Q: Which surface of the target, a peroxynitrite isomerase from Kineosporiaceae, does this nanobody cover?

Target: MPLAWLIGRWEGAGVVGYPTIESANFGQEVEFRHDGRPFLHYRSQAWELDGAGNRVRPLASETGFWRPGENGDLEVLLTHPTGYVEIYVGSVEGPRVNLHTDMVARTPTAKEYTAAQRMYGLVESDLMWVMDMAAVGQPMQSHASAQLKRVE

Starting nanobody: QVQLQESGGGLVQPGGSLRLSCAASGFTIKNYGMSWVRQAPGEGREWVSYISFNGTTLYYADSVKGRFTIARDNVKNTLYLLMDSLKSDDTAVYYCARPARKYYLAIKGLLIGVWGQGTQVTVSS

Computed backbone of the complex, before any changes:
């Protein structure tokens, strides 16, 4: 399983922003589960943090499936409460993942969202990720990043 | 032109203290998390500390936790590293660093796009 290094529960913090929103520090919980079938079940929840590190309000959540293919190919299917469904395609090489959106679909009430790119990796046993996004009339640019420690 | 310039290094005895400063020009640090990274003679770069854009999230390498304090002054556009209880192992060139882009968590030496010139810290009796 090329994604075995992701399996477990992860917790940590990150930073988020975009030209159309106020910047924030956030806490995040992530889980990757494997039940013997050739994919991972993925779940992520985030919360804005105050200056003392307390959770003050929920931010993004997302859930879906990470589907490894042959020769390091990777597909990720995600759903979001904000009205989006995404298909990512990309690759896994060792403890590194690169993804870009193949398709973004949105409900009639969701805000404009065109594309995203993500990178995930292990650095000194911590899961780090970066997301760039093109949305709400803005070109592809930095949006969020985090560092998570394994807790299970 | 985007630049970072460190100052405040020098020679200090073990157990001593120093305050490093990093003046930024060509951009405002208020939009970025900022880091300190050091490089001892003959060694690779070792990430030291990170402070988030608004100062509320701080990270330290295990080797300096409890002894070093990172701080920022967004009005003066300056990053600081307050170093206490210095040891010979802290001898290094200290660099101020900015992420390549806003919202990049530039810790562990990753995602850095702008480096300072460095300031020498020498801890010796």
């Amino acid at each position: 399983m090329p994604l075995a290094w992701l399996i477990g529960r992860w917790e940590g913090a990150g930073v988020v922003g975009y030209p159309t929103i106020e910047s924030a520090n956030f806490g995040q919980e992530v889980e990757f589960r494997h039940d013997g079938r050739p994919f991972l079940h993925y779940r992520s929840q985030a919360w804005e943090l105050d200056g003392a590190g307390n959770r003050v309000r929920p931010l993004a959540s997302e859930t879906g499936f990470w589907r490894p293919g042959e020769n390091g190919d990777l597909e990720v299917l995600l759903t979001h409460p904000t009205g989006y469904v995404e298909i990512y395609v990309g690759s896994v090489e060792g403890p590194r993942v690169n993804l870009h959106t193949d398709m973004v679909a949105r409900t009639p009430t969701a805000k404009e969202y065109t594309a995203a790119q993500r990178m995930y990796g292990l650095v000194e046993s911590d899961l780090m990720w970066v997301m760039d996004m093109a949305a709400v009339g803005q070109p592809m640019q930095s949006h969020a990043s985090a560092q998570l420690k394994r807790v299970e | 032109q985007v630049q970072l310039q460190e100052s405040g290094g020098g020679l200090v005895q073990p157990g001593g203290s120093l305050r490093l400063s990093c003046a930024a020009s060509g951009f405002t640090i208020k939009n970025y998390g900022m880091s300190w990274v050091r490089q001892a003679p003959g060694e690779g770069r070792e990430w030291v500390s990170y402070i988030s854009f608004n100062g509320t999230t701080l990270y330290y390498a295990d080797s300096v936790k409890g002894r070093f304090t990172i701080a920022r002054d967004n009005v003066k556009n300056t990053l600081y590293l307050l170093m206490d209880s210095l040891k010979s192992d802290d001898t290094a060139v200290y660099y101020c660093a900015r992420p390549a882009r806003k919202y990049y968590l530039a810790i562990k030496g990753l995602l850095i796009g702008v480096w300072g010139q460095g300031t020498q810290v020498t801890v010796s009796s």

A: Mostly strands, with some adjoining loops. The binder's CDR3 lies across hydrophobic target residues, including V15, V123, M128 and V130, and hydrogen-bonds through its backbone to S142 and S145. CDR2 sits beside target S23, A24 and N25. Numbering is sequential along each chain, not by an antibody scheme. All structures and outcomes here are computed, not measured.

Q: With the starting design as the reference, what does Y to G at position 104 do?

A: It scores far below the reference. In CDR3, Y104 rests against target V130 and S142 and hydrogen-bonds to D132. Glycine has no side chain for either job, which may be why the nanobody can no longer be placed reliably.

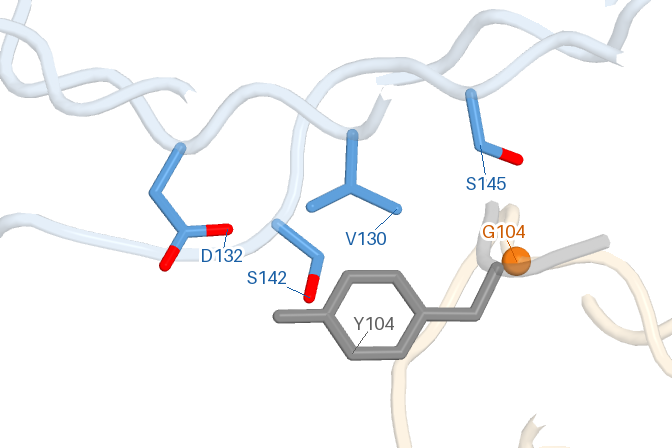
Y to G at position 104, with the old residue gray, the new one orange, and target V130, D132, S142 and S145 blue. Each close-up shows one of several predicted models, with close polar atoms joined by dashes; the text follows the consensus of the predictions, so the two can differ.

Q: What about R to Y at position 101 with Y to L at position 103?

A: The calculation strongly disfavors the pair. Binder R101 forms a salt bridge with target D132, which tyrosine cannot make, while Y103 spreads over target V15 through Y18, S142 and H143. The candidate has no dependable binding geometry, and this comparison cannot separate the substitutions.

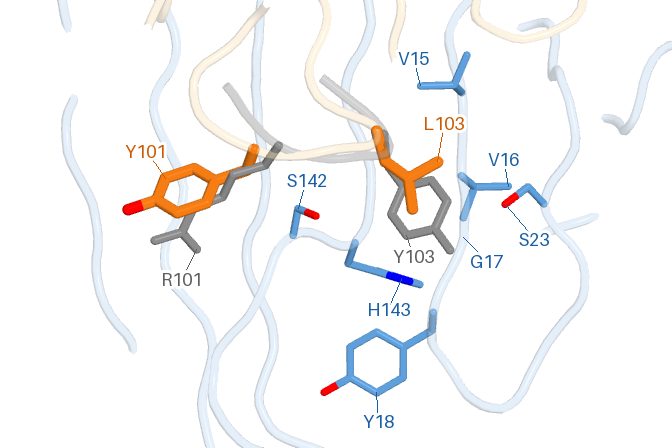
R to Y at position 101 and Y to L at position 103, with target V15 through Y18, S142 and H143.

Q: And Y to L at position 103 alone?

A: It also scores far below the reference. Leucine lacks the hydroxyl that bonds to the backbone of target Y18, and its own contacts are uncertain. Hydrophobic bulk alone seems insufficient here.

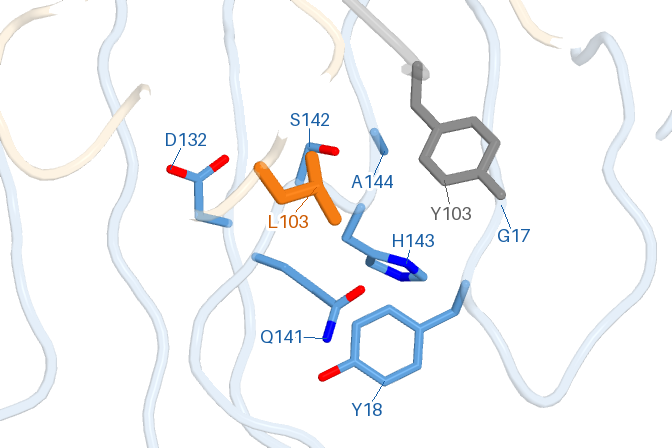
Y to L at position 103, overlaid on the reference pose near target G17, Y18, S142 and H143.

Q: How does Y to T at position 103 compare?

A: This is expected to be a much weaker binder. Threonine has a hydroxyl, but on a short, branched side chain that probably cannot reach the target loop at G17 and Y18. No trustworthy complex emerges to confirm that.

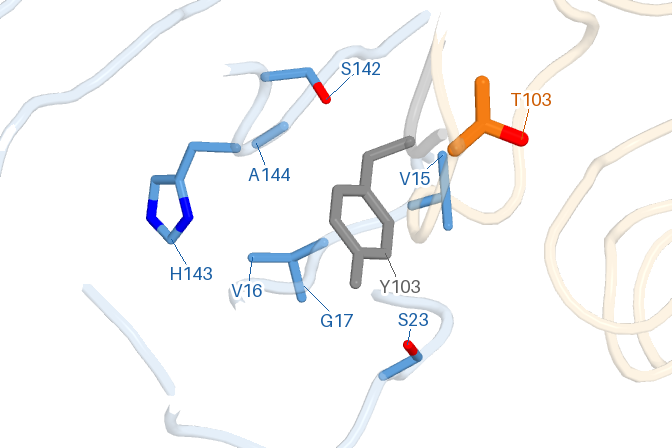
Y to T at position 103, overlaid on the reference pose near target V15, V16, G17 and H143.

Q: In CDR2, what comes of F to I at position 53?

A: The candidate falls far below the reference. The binder's F53 lies against target V15, S23 and A24. Branched isoleucine may fit that patch less well than a flat ring, though its placement is unresolved.

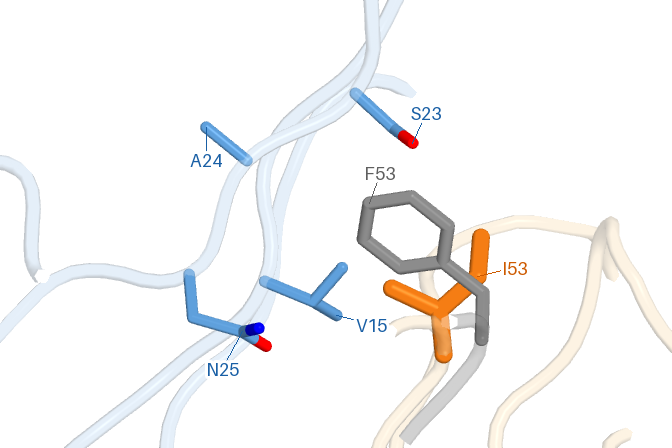
F to I at position 53, with target V15, S23, A24 and N25.

Q: What does Y to D at position 103 give?

A: A much weaker binder is predicted, with no settled orientation on the target. Aspartate gives up the ring's broad contact and brings a charge that may be costly to bury near target V15 and V16.

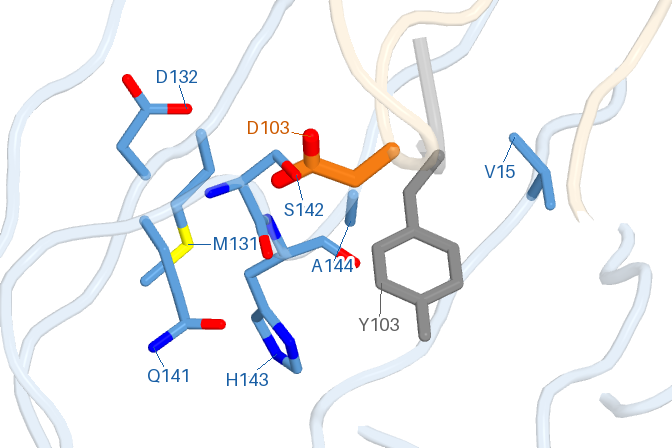
Y to D at position 103, overlaid on the reference pose near target V15, D132, S142 and H143.

Q: Suppose Y to N at position 103 comes with Y to W at position 104?

A: That combination is heavily disfavored. Both tyrosines pack and hydrogen-bond in the reference, and the bulkier tryptophan lacks the hydroxyl that suits target D132. Without a reliable complex or either single substitution, neither can take the blame.

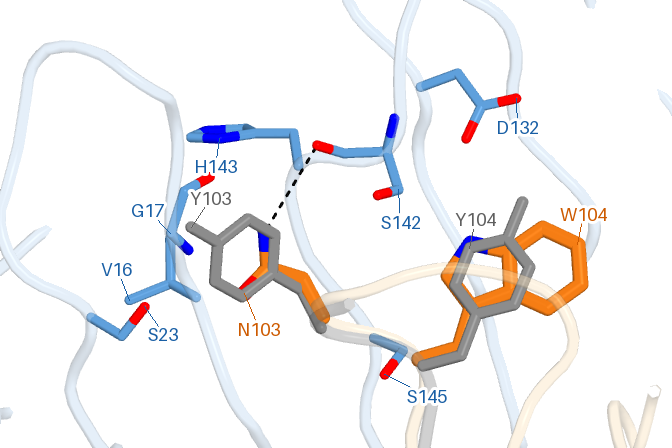
Y to N at position 103 and Y to W at position 104, with target V16, G17, D132 and S142.

Q: How does S to N at position 52 fare?

A: It scores far below the reference. Binder S52 only grazes target N25, and the candidate cannot be positioned with confidence. Space may be tight, but the contacts do not explain so large a loss.

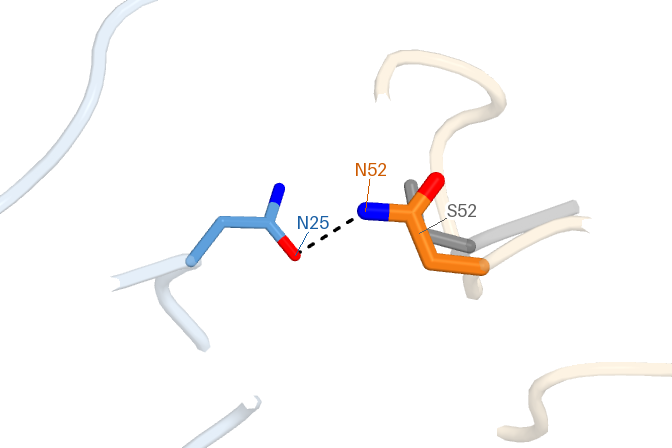
S to N at position 52, beside target N25.

Q: And R to G at position 101 with Y to W at position 104?

A: The calculation strongly disfavors this candidate and leaves its binding mode unclear. Both original residues engage target D132 and S142, so replacing them together plausibly undoes that patch. Their separate effects are unknown.

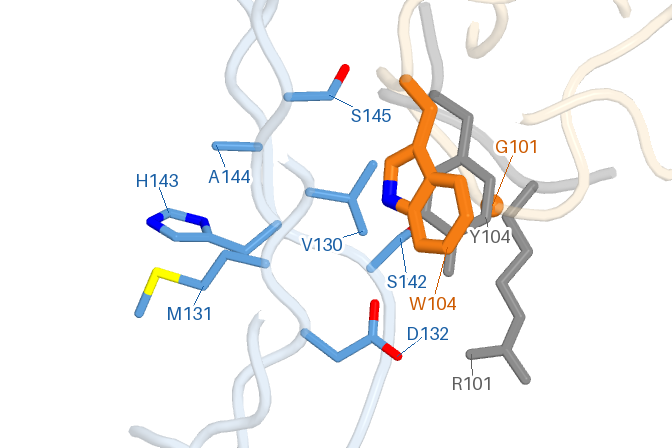
R to G at position 101 and Y to W at position 104, with target V130, D132 and S142.

Q: What happens with T to G at position 56?

A: It scores above the reference and takes its place. In CDR2, T56 hydrogen-bonds to target N25 and leans on G51, whereas glycine only brushes N25, D50 and G51. Elsewhere, binder K108 gains a hydrogen bond to target Q147. Glycine may let the loop settle more comfortably, since the local contacts alone do not explain the gain.

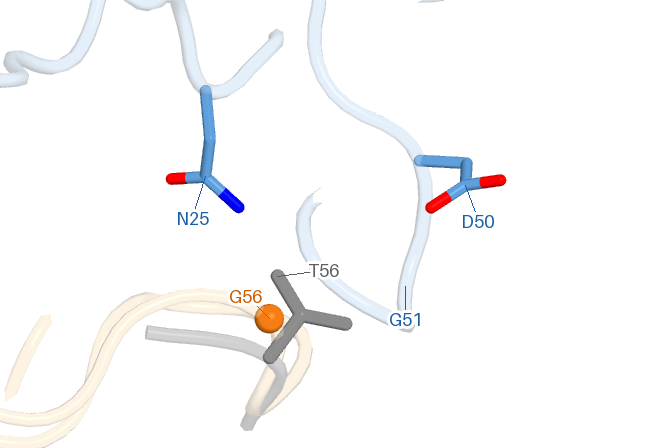
T to G at position 56, with target N25, D50 and G51.

Q: With G56 in place, what about K to P at position 102 plus Y to N at position 103?

A: This is expected to be a stronger binder, and both substitutions carry forward. P102 keeps lysine's backbone hydrogen bond to target S142 and may stiffen CDR3. N103 covers less surface than tyrosine, but still touches target V16 and G17, keeps the backbone bond to S145, and adds hydrogen bonds to S23 and the G17 backbone. A ring is therefore not essential here, although neither substitution earns the credit alone.

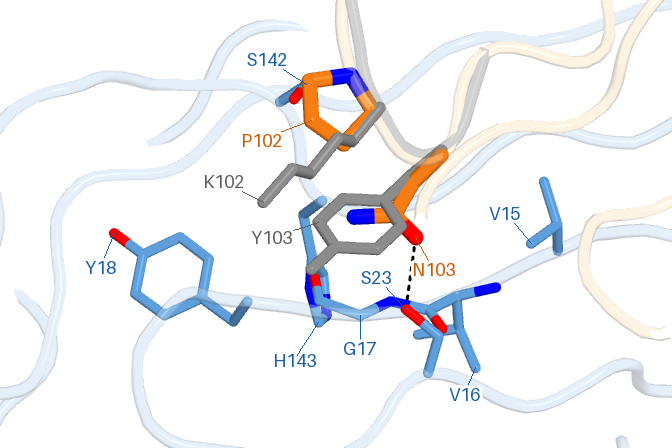
K to P at position 102 and Y to N at position 103, with target V16, G17, S23 and S142.

Q: What does T to L at position 57 do?

A: It scores far above the reference and becomes the new one. Threonine scarcely reaches target N25, while leucine packs against A13, G14 and N25. A longer nonpolar side chain probably suits the strand surface that alanine and glycine leave open. Binder L105 also picks up target V15 as F53 loses it, and N103 gives up its bond to target S23.

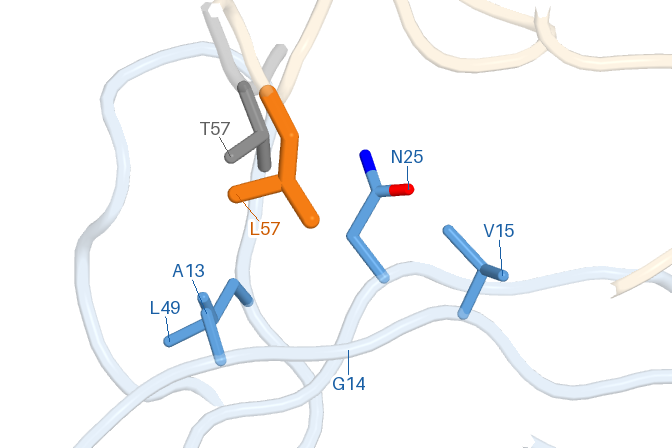
T to L at position 57, with target A13, G14, V15 and N25.

Q: On that background, how is G to Q at position 56?

A: The calculation disfavors it, so G56 stays. Glutamine hydrogen-bonds to target N25 and rests on G51, both of which glycine only skims. However, binder S52 loses its own bond to N25, and L105 loses packing against target V15 and S145. The local gain seems to cost a better fit elsewhere.

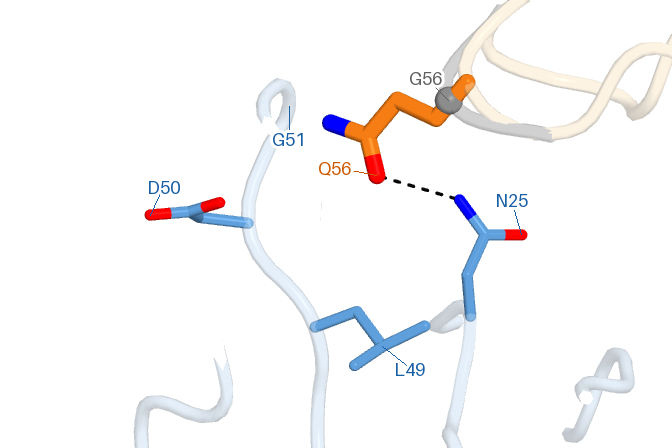
G to Q at position 56, with target N25, L49, D50 and G51.

Q: And F to L at position 53?

A: A weaker binder is expected. Phenylalanine covers target S23 and A24, but leucine retains only S23. As with isoleucine, an aliphatic side chain appears to be a poor substitute for the ring.

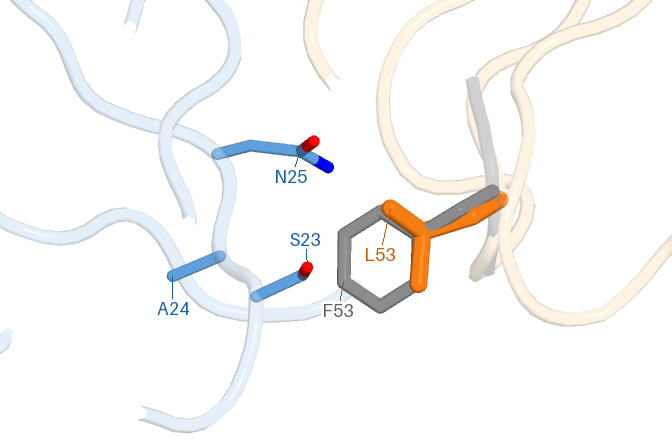
F to L at position 53, with target S23, A24 and N25.

Q: What about Y to M at position 104?

A: It scores below the reference. Methionine makes only glancing contact with target V15, V130 and S145, losing tyrosine's packing against V130 and S142 and its bond to D132. This site seems to reward a ring and a hydroxyl together.

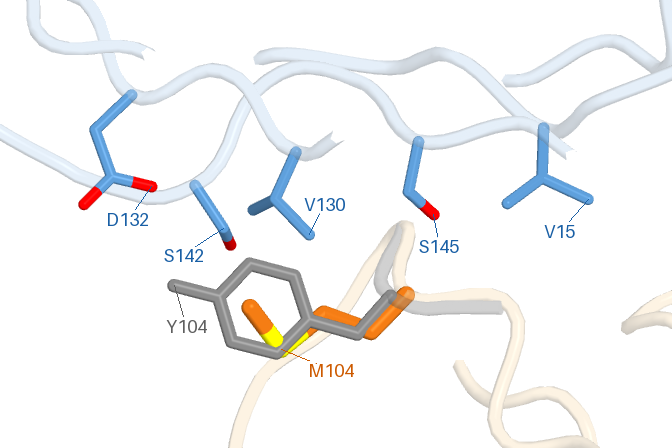
Y to M at position 104, with target V15, V130, D132, S142 and S145.

Q: Which design ranks highest overall?

A: The one combining T to G at position 56, T to L at position 57, K to P at position 102 and Y to N at position 103. It scores far above the start, and its interface is confidently predicted.

Its sequence: QVQLQESGGGLVQPGGSLRLSCAASGFTIKNYGMSWVRQAPGEGREWVSYISFNGGLLYYADSVKGRFTIARDNVKNTLYLLMDSLKSDDTAVYYCARPARPNYLAIKGLLIGVWGQGTQVTVSS

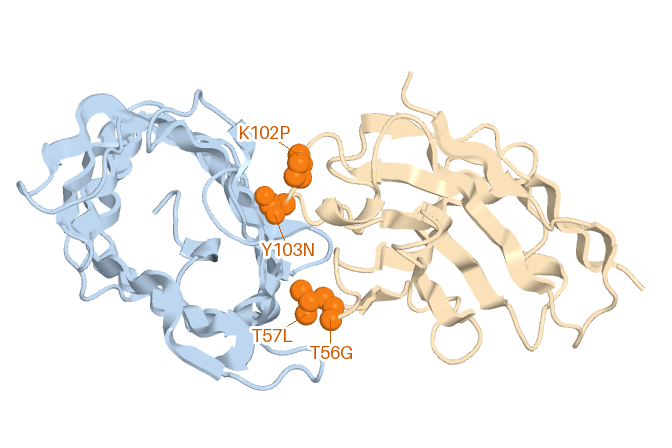
The whole final complex, with the target pale blue, the binder pale orange and the side chains that differ from the start as orange spheres.

Q: So what does this target want from a binder?

A: In CDR3, the predictions favor tyrosine at 104, spanning target V130, S142 and D132, and the pair P102 and N103, with backbone bonds to target S142 and S145 and a neutral amide reaching G17. Hydrophobic L105, I107, L110 and L111 cover the patch around target V15, V123, M128 and V130, and K108 pairs with target D126, though no candidate varies these five. In CDR2, the predictions favor an aromatic ring at 53, glycine at 56 and leucine at 57 over target A13 and G14, with S52 and N54 hydrogen-bonding to target N25.

They disfavor asparagine at 52, isoleucine or leucine at 53, glutamine at 56, glycine or methionine at 104, and leucine, threonine or aspartate at 103. Tryptophan at 104 and replacements for R101 appear only in disfavored pairs, so their individual costs remain uncertain.